# Shaping a minibinder for a Stenotrophomonas CdiI domain

The surface this binder covers is mostly helical, a patchwork of small side chains and aromatic rings with charged residues scattered among them. It belongs to a CdiI immunity protein domain-containing protein from Stenotrophomonas, and the binder is a helical miniprotein of 85 residues.

Target sequence: MIDFDESADVAKTLAWYMSSFFEGCEEGFVADFMVFCWQTLDPGSVAATDLRGDLFDACAGQLRELLQSVEETCGPWSPPAFWKRYIEWADYATLFSIEDQREFAQHDPGYIEPAFSVFAFTGGQEMRAEAMTVLAGCAASSTKRASYVRSVIESRLRVEAFAVRTR

Starting binder: MSPLAERVREVYQRLFVLNLGYHDKARALVRKAYAKQDDGEAFNRAMEEAARRIREAAADDPEFVELFDEFAELLMELMRERRER

Predicted complex (target, then binder):
Amino acid sequence: MIDFDESADVAKTLAWYMSSFFEGCEEGFVADFMVFCWQTLDPGSVAATDLRGDLFDACAGQLRELLQSVEETCGPWSPPAFWKRYIEWADYATLFSIEDQREFAQHDPGYIEPAFSVFAFTGGQEMRAEAMTVLAGCAASSTKRASYVRSVIESRLRVEAFAVRTR
Amino acid sequence: MSPLAERVREVYQRLFVLNLGYHDKARALVRKAYAKQDDGEAFNRAMEEAARRIREAAADDPEFVELFDEFAELLMELMRERRER
């Protein structure tokens, strides 16, 4: 059942991440786990899944522990480092300037994912080609991280299309 | 999923599409309200405060404000129904 989506599976998915998480995990996996917890706590998701309070608390606690450990366990330009800055900016209004986002997008040629945020938050003015490459890559992944990134890029594109049609 | 829960999800998703920046601010405020989910009166007061803050923060986007007001009302109704089960 396609719309029996993530509610009944939140407990299973969390258990899978927790059982698979260990010292020395690949940094991409850590980022996937961080965004899973963060997006499971998203108000739309909580409402849609009728998220049990114990699962809400578990995801919130796990996200907090992951955020606290990133600087000690992950590279400073890694996917977890980017997502820590992004999540804290989005949820707690900490500083994460466009210049900071751009630096993440450009520091490592092998990690261009952050271009999605530069593209979205410069009104589509910067890094469009990189964002389209990132968008294409999202189709290959079923993680909440890929889904979130895709949603942000697509939202920017829809705003552009709507503005053109209503002018 | 109940029709009310489906409507809440749809309206919330439209907020995301309508304005990502204001949606992010709304998310933080609603998450604070969920911290009070076991106390229905406290939850409702927090949601009303969220709506008030969004009316101030997004005053230049009345479509977003109207949609968030609808979301807040639907969410309070949904949470009331679930508390009464």

Nothing here has been tested at the bench; both the structures and the effects on binding are computed. Each candidate makes one swap in the working design, meaning the best-ranked binder so far, and is compared with it. Swapped residues always belong to the binder.

## Helix 1 beside the target's Asp42 to Ala48 stretch

Does swapping alanine 5 to glutamate improve binding to the target?

Result: No, predicted binding gets worse. Ala5, in the binder's first helix, only grazes target Ala47, and with glutamate there the binder has no reliable placement. A larger, charged side chain may be hard to accommodate, though no contacts are available to confirm that. Alanine stays.

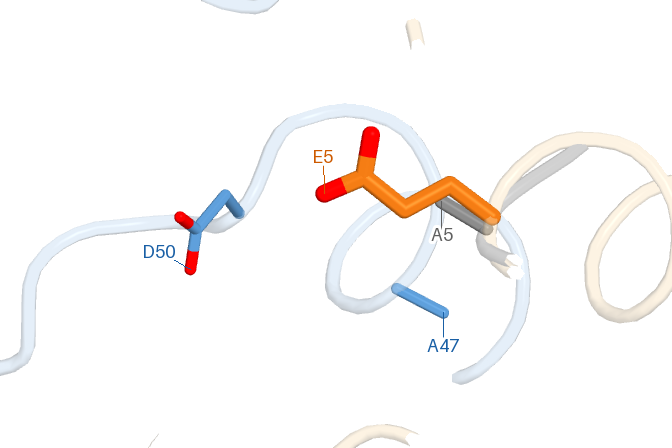
Alanine 5 to glutamate, overlaid on the earlier pose, with the old side chain gray, the new one orange, and target Ala47 and Asp50 blue. Here and below, any dashes link polar atoms that lie close in one sampled model; a bond that most other predictions lack is treated as absent in the text.

Could changing tyrosine 12 to aspartate weaken the interaction?

Result: Yes, it is expected to weaken it. Tyr12, in helix 1, hydrogen-bonds to target Asp42 and lies against Asp42, Pro43 and Gly44. The aspartate candidate cannot be placed with confidence and is set aside. Plausibly it suffers both from losing the ring and from bringing a negative charge toward another.

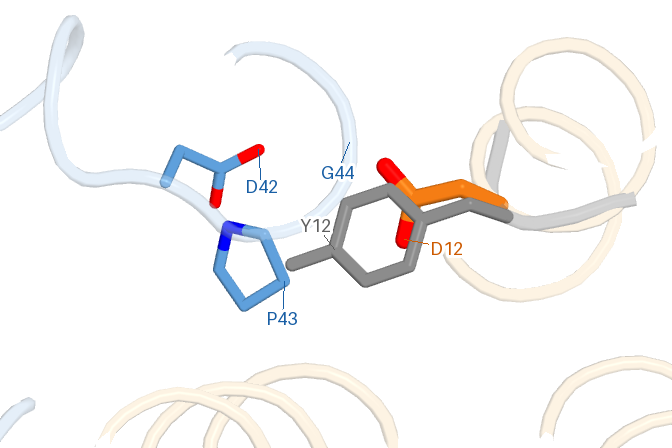
Tyrosine 12 to aspartate, overlaid on the earlier pose, with target Asp42, Pro43 and Gly44.

Is tyrosine 12 to tryptophan bad news for binding?

Result: No, predicted binding rises sharply, and Trp12 enters the working design. Like tyrosine, it hydrogen-bonds to target Asp42 and covers Asp42, Pro43 and Gly44. Elsewhere, binder Ala28 gains contact with target Asp91, while binder Arg9 eases off target Ala48. Such similar contacts do not explain so large a gain, though the broader ring may cover the proline and glycine more fully.

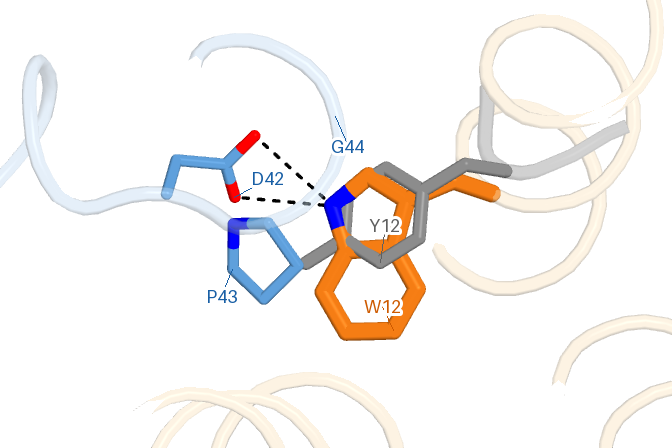
Tyrosine 12 to tryptophan, with target Asp42, Pro43 and Gly44.

## The flanks near target Asp50, Ser151 and Ala48

Does arginine 82 to valine tend to improve binding or spoil it?

Result: It is predicted to spoil it badly. From helix 4, Arg82 rests against target Asp50, forms a salt bridge with it and hydrogen-bonds to the backbone of Ala47. The short, uncharged side chain of valine can make neither polar link, which may be why this candidate has no trustworthy bound arrangement. Arginine stays.

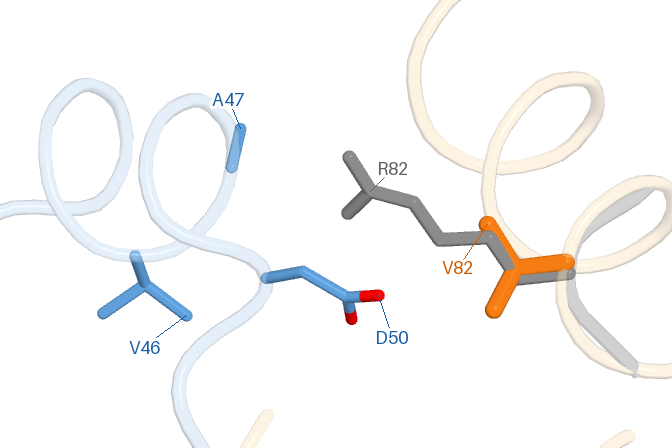
Arginine 82 to valine, overlaid on the earlier pose, with target Val46, Ala47 and Asp50.

How does phenylalanine 16 to histidine affect the bound state?

Result: The modelled bound state is strongly destabilised, so the swap is dropped. Phe16, in helix 1, presses against target Ser151, Val152 and Ser155. Histidine keeps both serines and adds a backbone hydrogen bond with Ser155, and binder Arg9 returns to target Ala48, but the Val152 contact disappears. That nonpolar contact seems to be worth more than the additions.

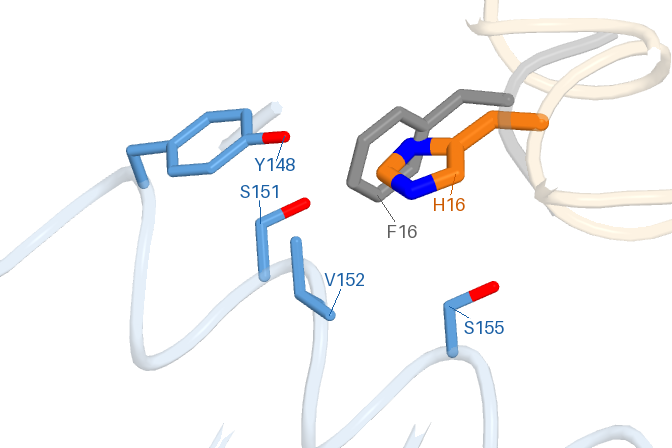
Phenylalanine 16 to histidine, with target Tyr148, Ser151, Val152 and Ser155.

Does phenylalanine 16 to tyrosine improve binding?

Result: No, computed binding is far worse, and Phe16 stays. The ring leaves target Ser151, Val152 and Ser155 for Tyr148, and the binder shifts, gaining contacts with target Phe4 and Ala47 while losing others with Trp38, Leu41 and Asp91. Tyrosine adds only a hydroxyl, so together with histidine it suggests that this spot suits a wholly nonpolar ring.

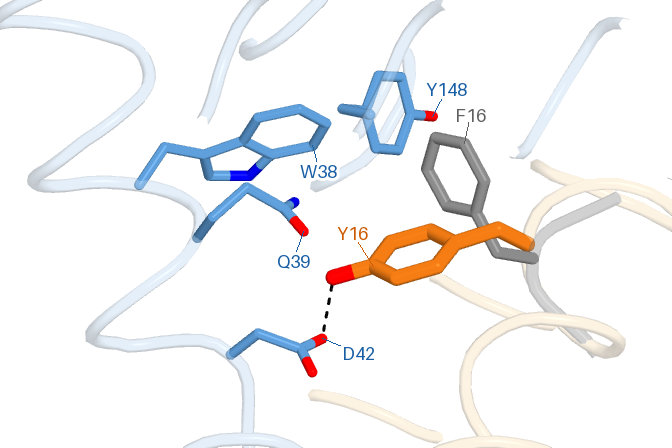
Phenylalanine 16 to tyrosine, with the old binder overlaid on the new pose and target Trp38, Gln39, Asp42 and Tyr148 drawn.

Could arginine 9 to valine weaken the interaction?

Result: Unlikely; it is predicted to strengthen it, and Val9 is carried forward. Arg9, in helix 1, only brushes target Gly44 and Ala48, whereas valine settles against Phe4 and Ala48. Binder Tyr34 also gains a hydrogen bond to the backbone of target Pro43. A compact hydrophobic group probably suits these nonpolar neighbours better than a long, charged one.

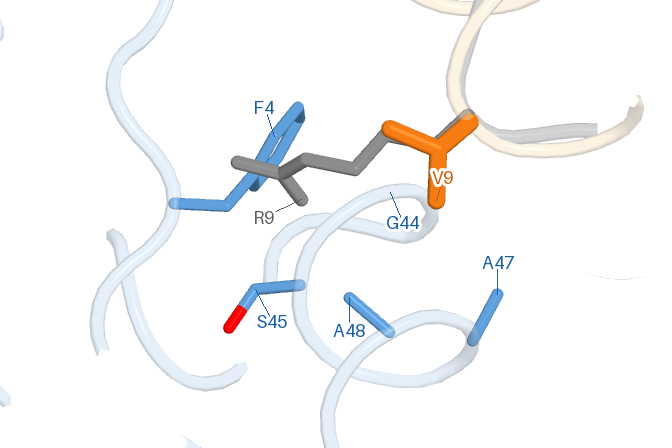
Arginine 9 to valine, with target Phe4, Gly44, Ser45, Ala47 and Ala48.

## Helix 2 around target Pro43

Is valine 30 to methionine bad news for binding?

Result: Yes, predicted binding suffers, and valine is kept. Both side chains reach from helix 2 to target Pro43, but with methionine present, binder Arg27 loses its salt bridge to target Asp91. The longer side chain may disturb this neighbour, one helical turn away, without finding a new partner of its own.

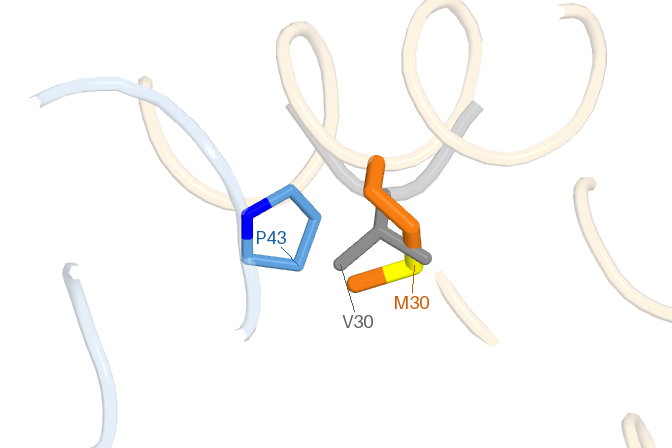
Valine 30 to methionine, with target Pro43.

Does arginine 27 to leucine tend to help binding or spoil it?

Result: It is computed to spoil it severely, so arginine remains. Arg27, in helix 2, lies against target Trp38 and Pro43 and pairs with Asp91, while leucine retains only Pro43. Binder Trp12 also loses its packing against target Asp42, as does binder Asp24 against target Ala90. Reach and charge go together here, and either could contribute to the loss.

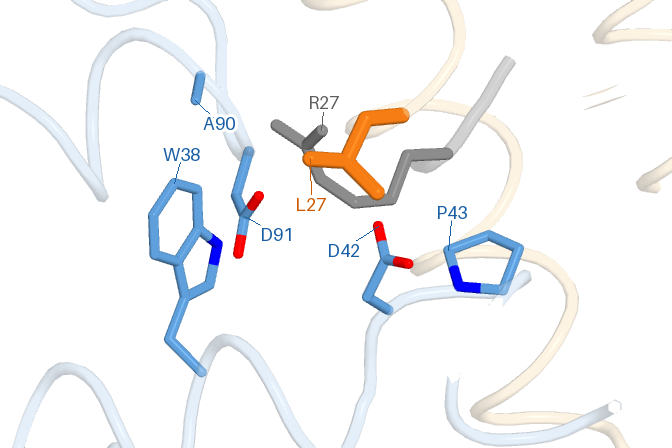
Arginine 27 to leucine, with target Trp38, Asp42, Pro43, Ala90 and Asp91.

What does tyrosine 34 to leucine do to the bound state?

Result: The modelled complex is stabilised, and Leu34 joins the working design. This helix 2 position gives up its hydrogen bond to the backbone of target Pro43 but still nestles against Pro43, Val46 and Phe56. Binder Arg31 now reaches target Phe56 too. On this nonpolar patch, fit appears to matter more than the hydrogen bond.

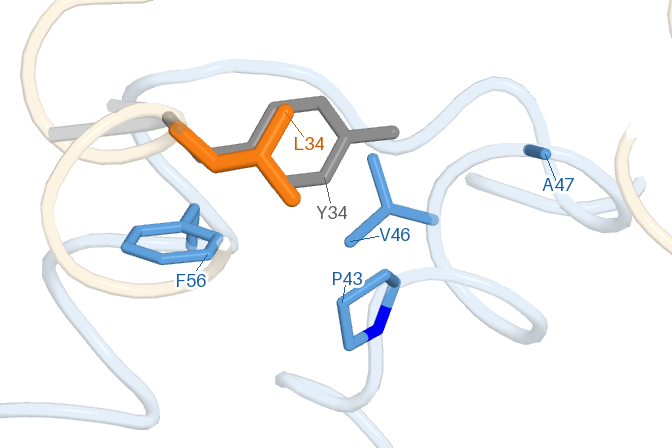
Tyrosine 34 to leucine, with target Pro43, Val46, Ala47 and Phe56.

## The target's Ser155 to Val159 edge and Trp38 to Phe56 stretch

Does valine 17 to phenylalanine improve binding?

Result: No, the prediction is roughly neutral, and the swap is not kept. Val17, in helix 1, skims target Ser155, Arg158 and Val159. Phenylalanine makes firmer contact with the latter two, yet extra packing at this edge apparently brings little.

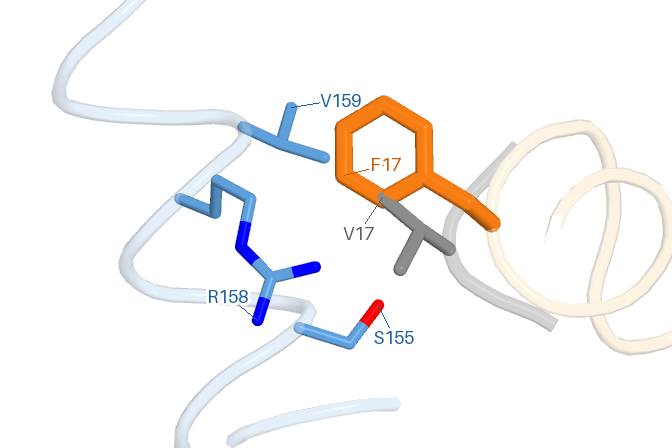
Valine 17 to phenylalanine, with target Ser155, Arg158 and Val159.

Could valine 17 to glutamate weaken the interaction?

Result: Unlikely; it is expected to stay similar, and the working design is unchanged. Glutamate replaces valine's glancing contacts with a salt bridge to target Arg158. The attraction may be offset by the cost of ordering a flexible side chain and stripping water from its charge.

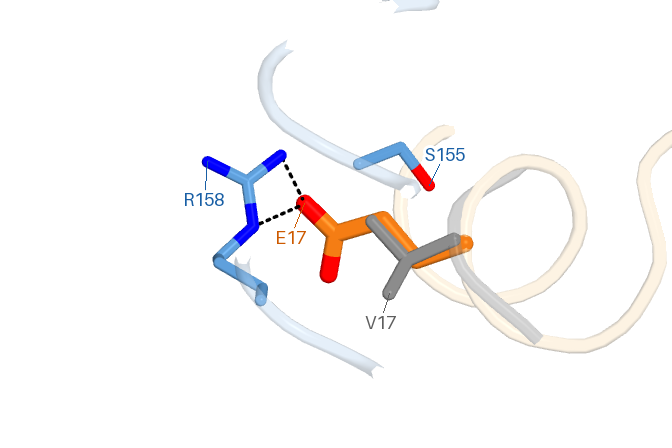
Valine 17 to glutamate, with target Ser155 and Arg158.

Is valine 30 to asparagine bad news for binding?

Result: No, predicted binding is about the same, and valine stays. Asparagine keeps the contact with target Pro43. Binder Arg27 trades Pro43 for a salt bridge with target Asp42, binder Phe71 picks up Pro43, and binder Arg31 leaves target Phe56. Set beside methionine, this suggests that size matters more than polarity at position 30.

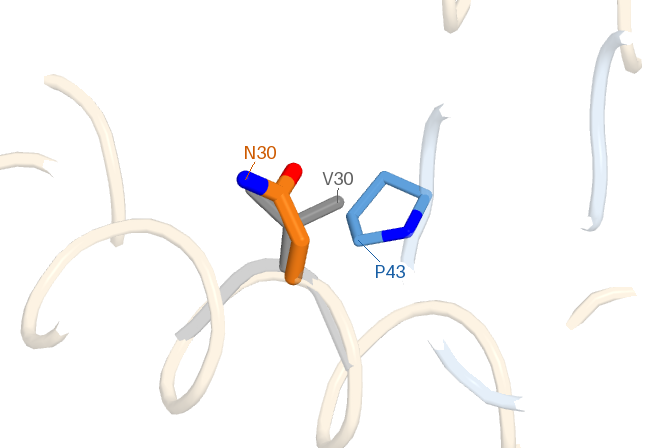
Valine 30 to asparagine, with target Pro43.

Does arginine 82 to lysine tend to improve binding or spoil it?

Result: In the prediction it seems to do neither, so arginine is retained. Lysine preserves the packing and salt bridge with target Asp50, loses the packing against Ala47, and hydrogen-bonds to the backbone of Leu51 instead of Val46 and Ala47. Given the valine outcome, a long, positive side chain looks like the main requirement.

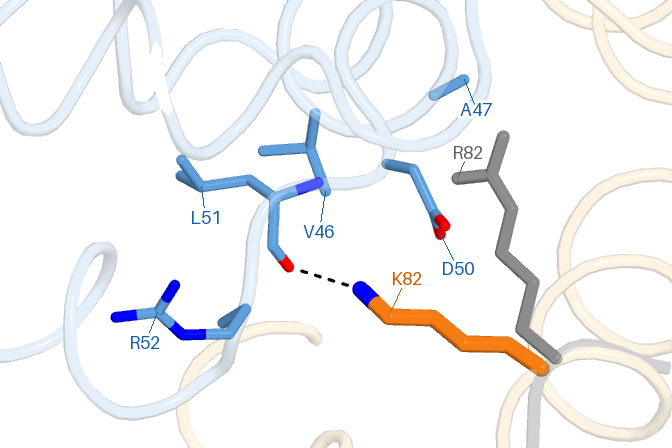
Arginine 82 to lysine, with target Val46, Ala47, Asp50, Leu51 and Arg52.

How does glutamine 37 to valine affect the bound state?

Result: The computed bound state is essentially as stable as before, and glutamine stays. Gln37 sits in a binder loop, in faint contact with target Leu51, Arg52, Gly53 and Phe56. Valine makes no lasting contact, so there is probably little here to lose.

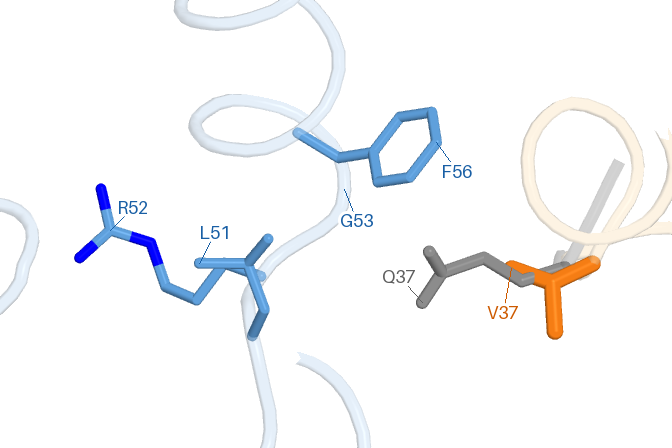
Glutamine 37 to valine, with target Leu51, Arg52, Gly53 and Phe56.

Does valine 17 to leucine improve binding?

Result: No, it is predicted to be roughly neutral and is not carried forward. Leucine leans on target Ser155 and Arg158, which valine hardly reaches. As with phenylalanine, more hydrophobic bulk adds contact without an evident benefit.

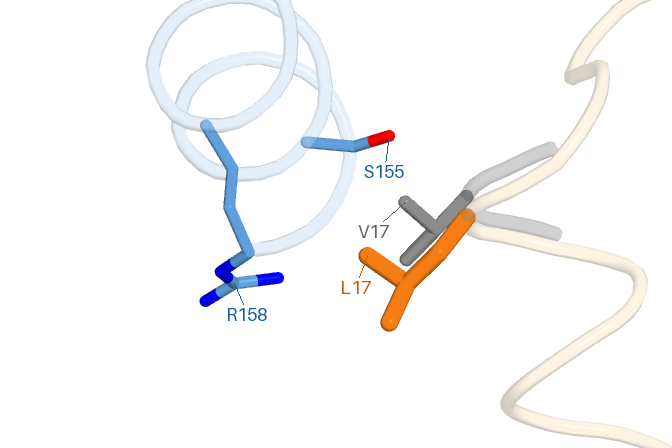
Valine 17 to leucine, with target Ser155 and Arg158.

Could valine 17 to aspartate weaken the interaction?

Result: Unlikely; it is expected to strengthen it, and Asp17 enters the working design. Where valine makes only light contact, aspartate forms a salt bridge with target Arg158 and a hydrogen bond with Ser155. Glutamate makes the bridge without a gain, so the advantage plausibly comes from the added hydrogen bond and the shorter, less flexible side chain.

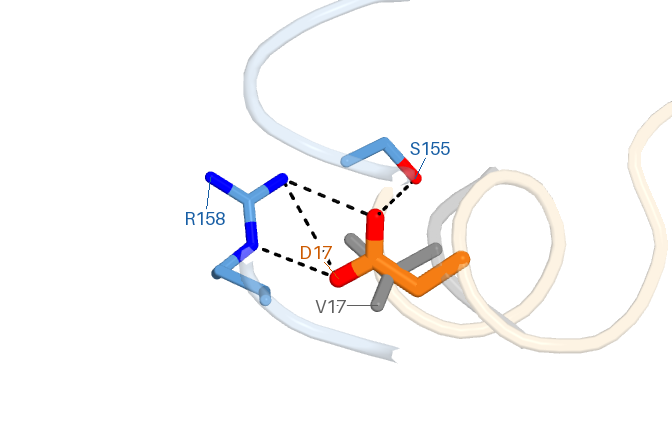
Valine 17 to aspartate, with target Ser155 and Arg158.

Is arginine 27 to valine bad news for binding?

Result: Yes, modelled binding suffers, and arginine stays. In this working design Arg27 has no salt bridge to target Asp91 but still lies against Trp38 and Pro43. Valine merely grazes target Asp42, Pro43 and Asp91. Leucine and valine both forfeit Trp38, which suggests that arginine's reach matters apart from its charge.

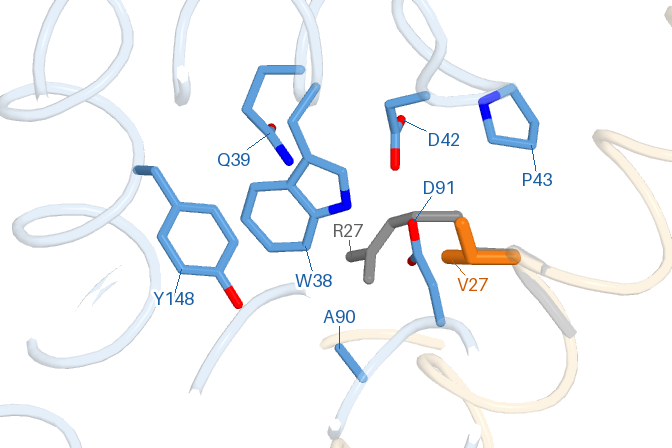
Arginine 27 to valine, with target Trp38, Gln39, Asp42, Pro43, Ala90, Asp91 and Tyr148.

## The whole interface

The best design combines four swaps: arginine 9 to valine, tyrosine 12 to tryptophan, valine 17 to aspartate and tyrosine 34 to leucine. Its predicted binding is far better than the starting binder's, and its interface is modelled with confidence.

Final binder: MSPLAERVVEVWQRLFDLNLGYHDKARALVRKALAKQDDGEAFNRAMEEAARRIREAAADDPEFVELFDEFAELLMELMRERRER

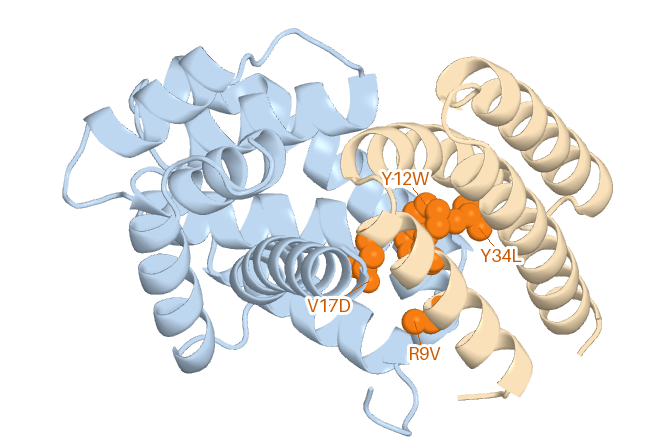
The final complex, with the target pale blue, the binder pale orange and the side chains that differ from the start as orange spheres.

On helix 1, the predictions favor tryptophan at binder position 12, over target Asp42, Pro43 and Gly44, and phenylalanine at 16, against target Val152 and the nearby serines. They prefer a compact hydrophobic residue at 9, beside target Ala48. At 17 they favor aspartate, which bonds to both Ser155 and Arg158 of the target, while glutamate and larger hydrophobic residues bring no clear gain.

On helix 2, they favor the long arginine at 27, reaching target Trp38, a small side chain at 30, beside Pro43, and leucine at 34, on the patch formed by Pro43, Val46 and Phe56. On helix 4, either arginine or lysine at 82 can pair with target Asp50.

The predictions argue against glutamate at binder position 5, aspartate at 12, polar rings at 16, methionine at 30, and shorter, uncharged replacements at 27 or 82.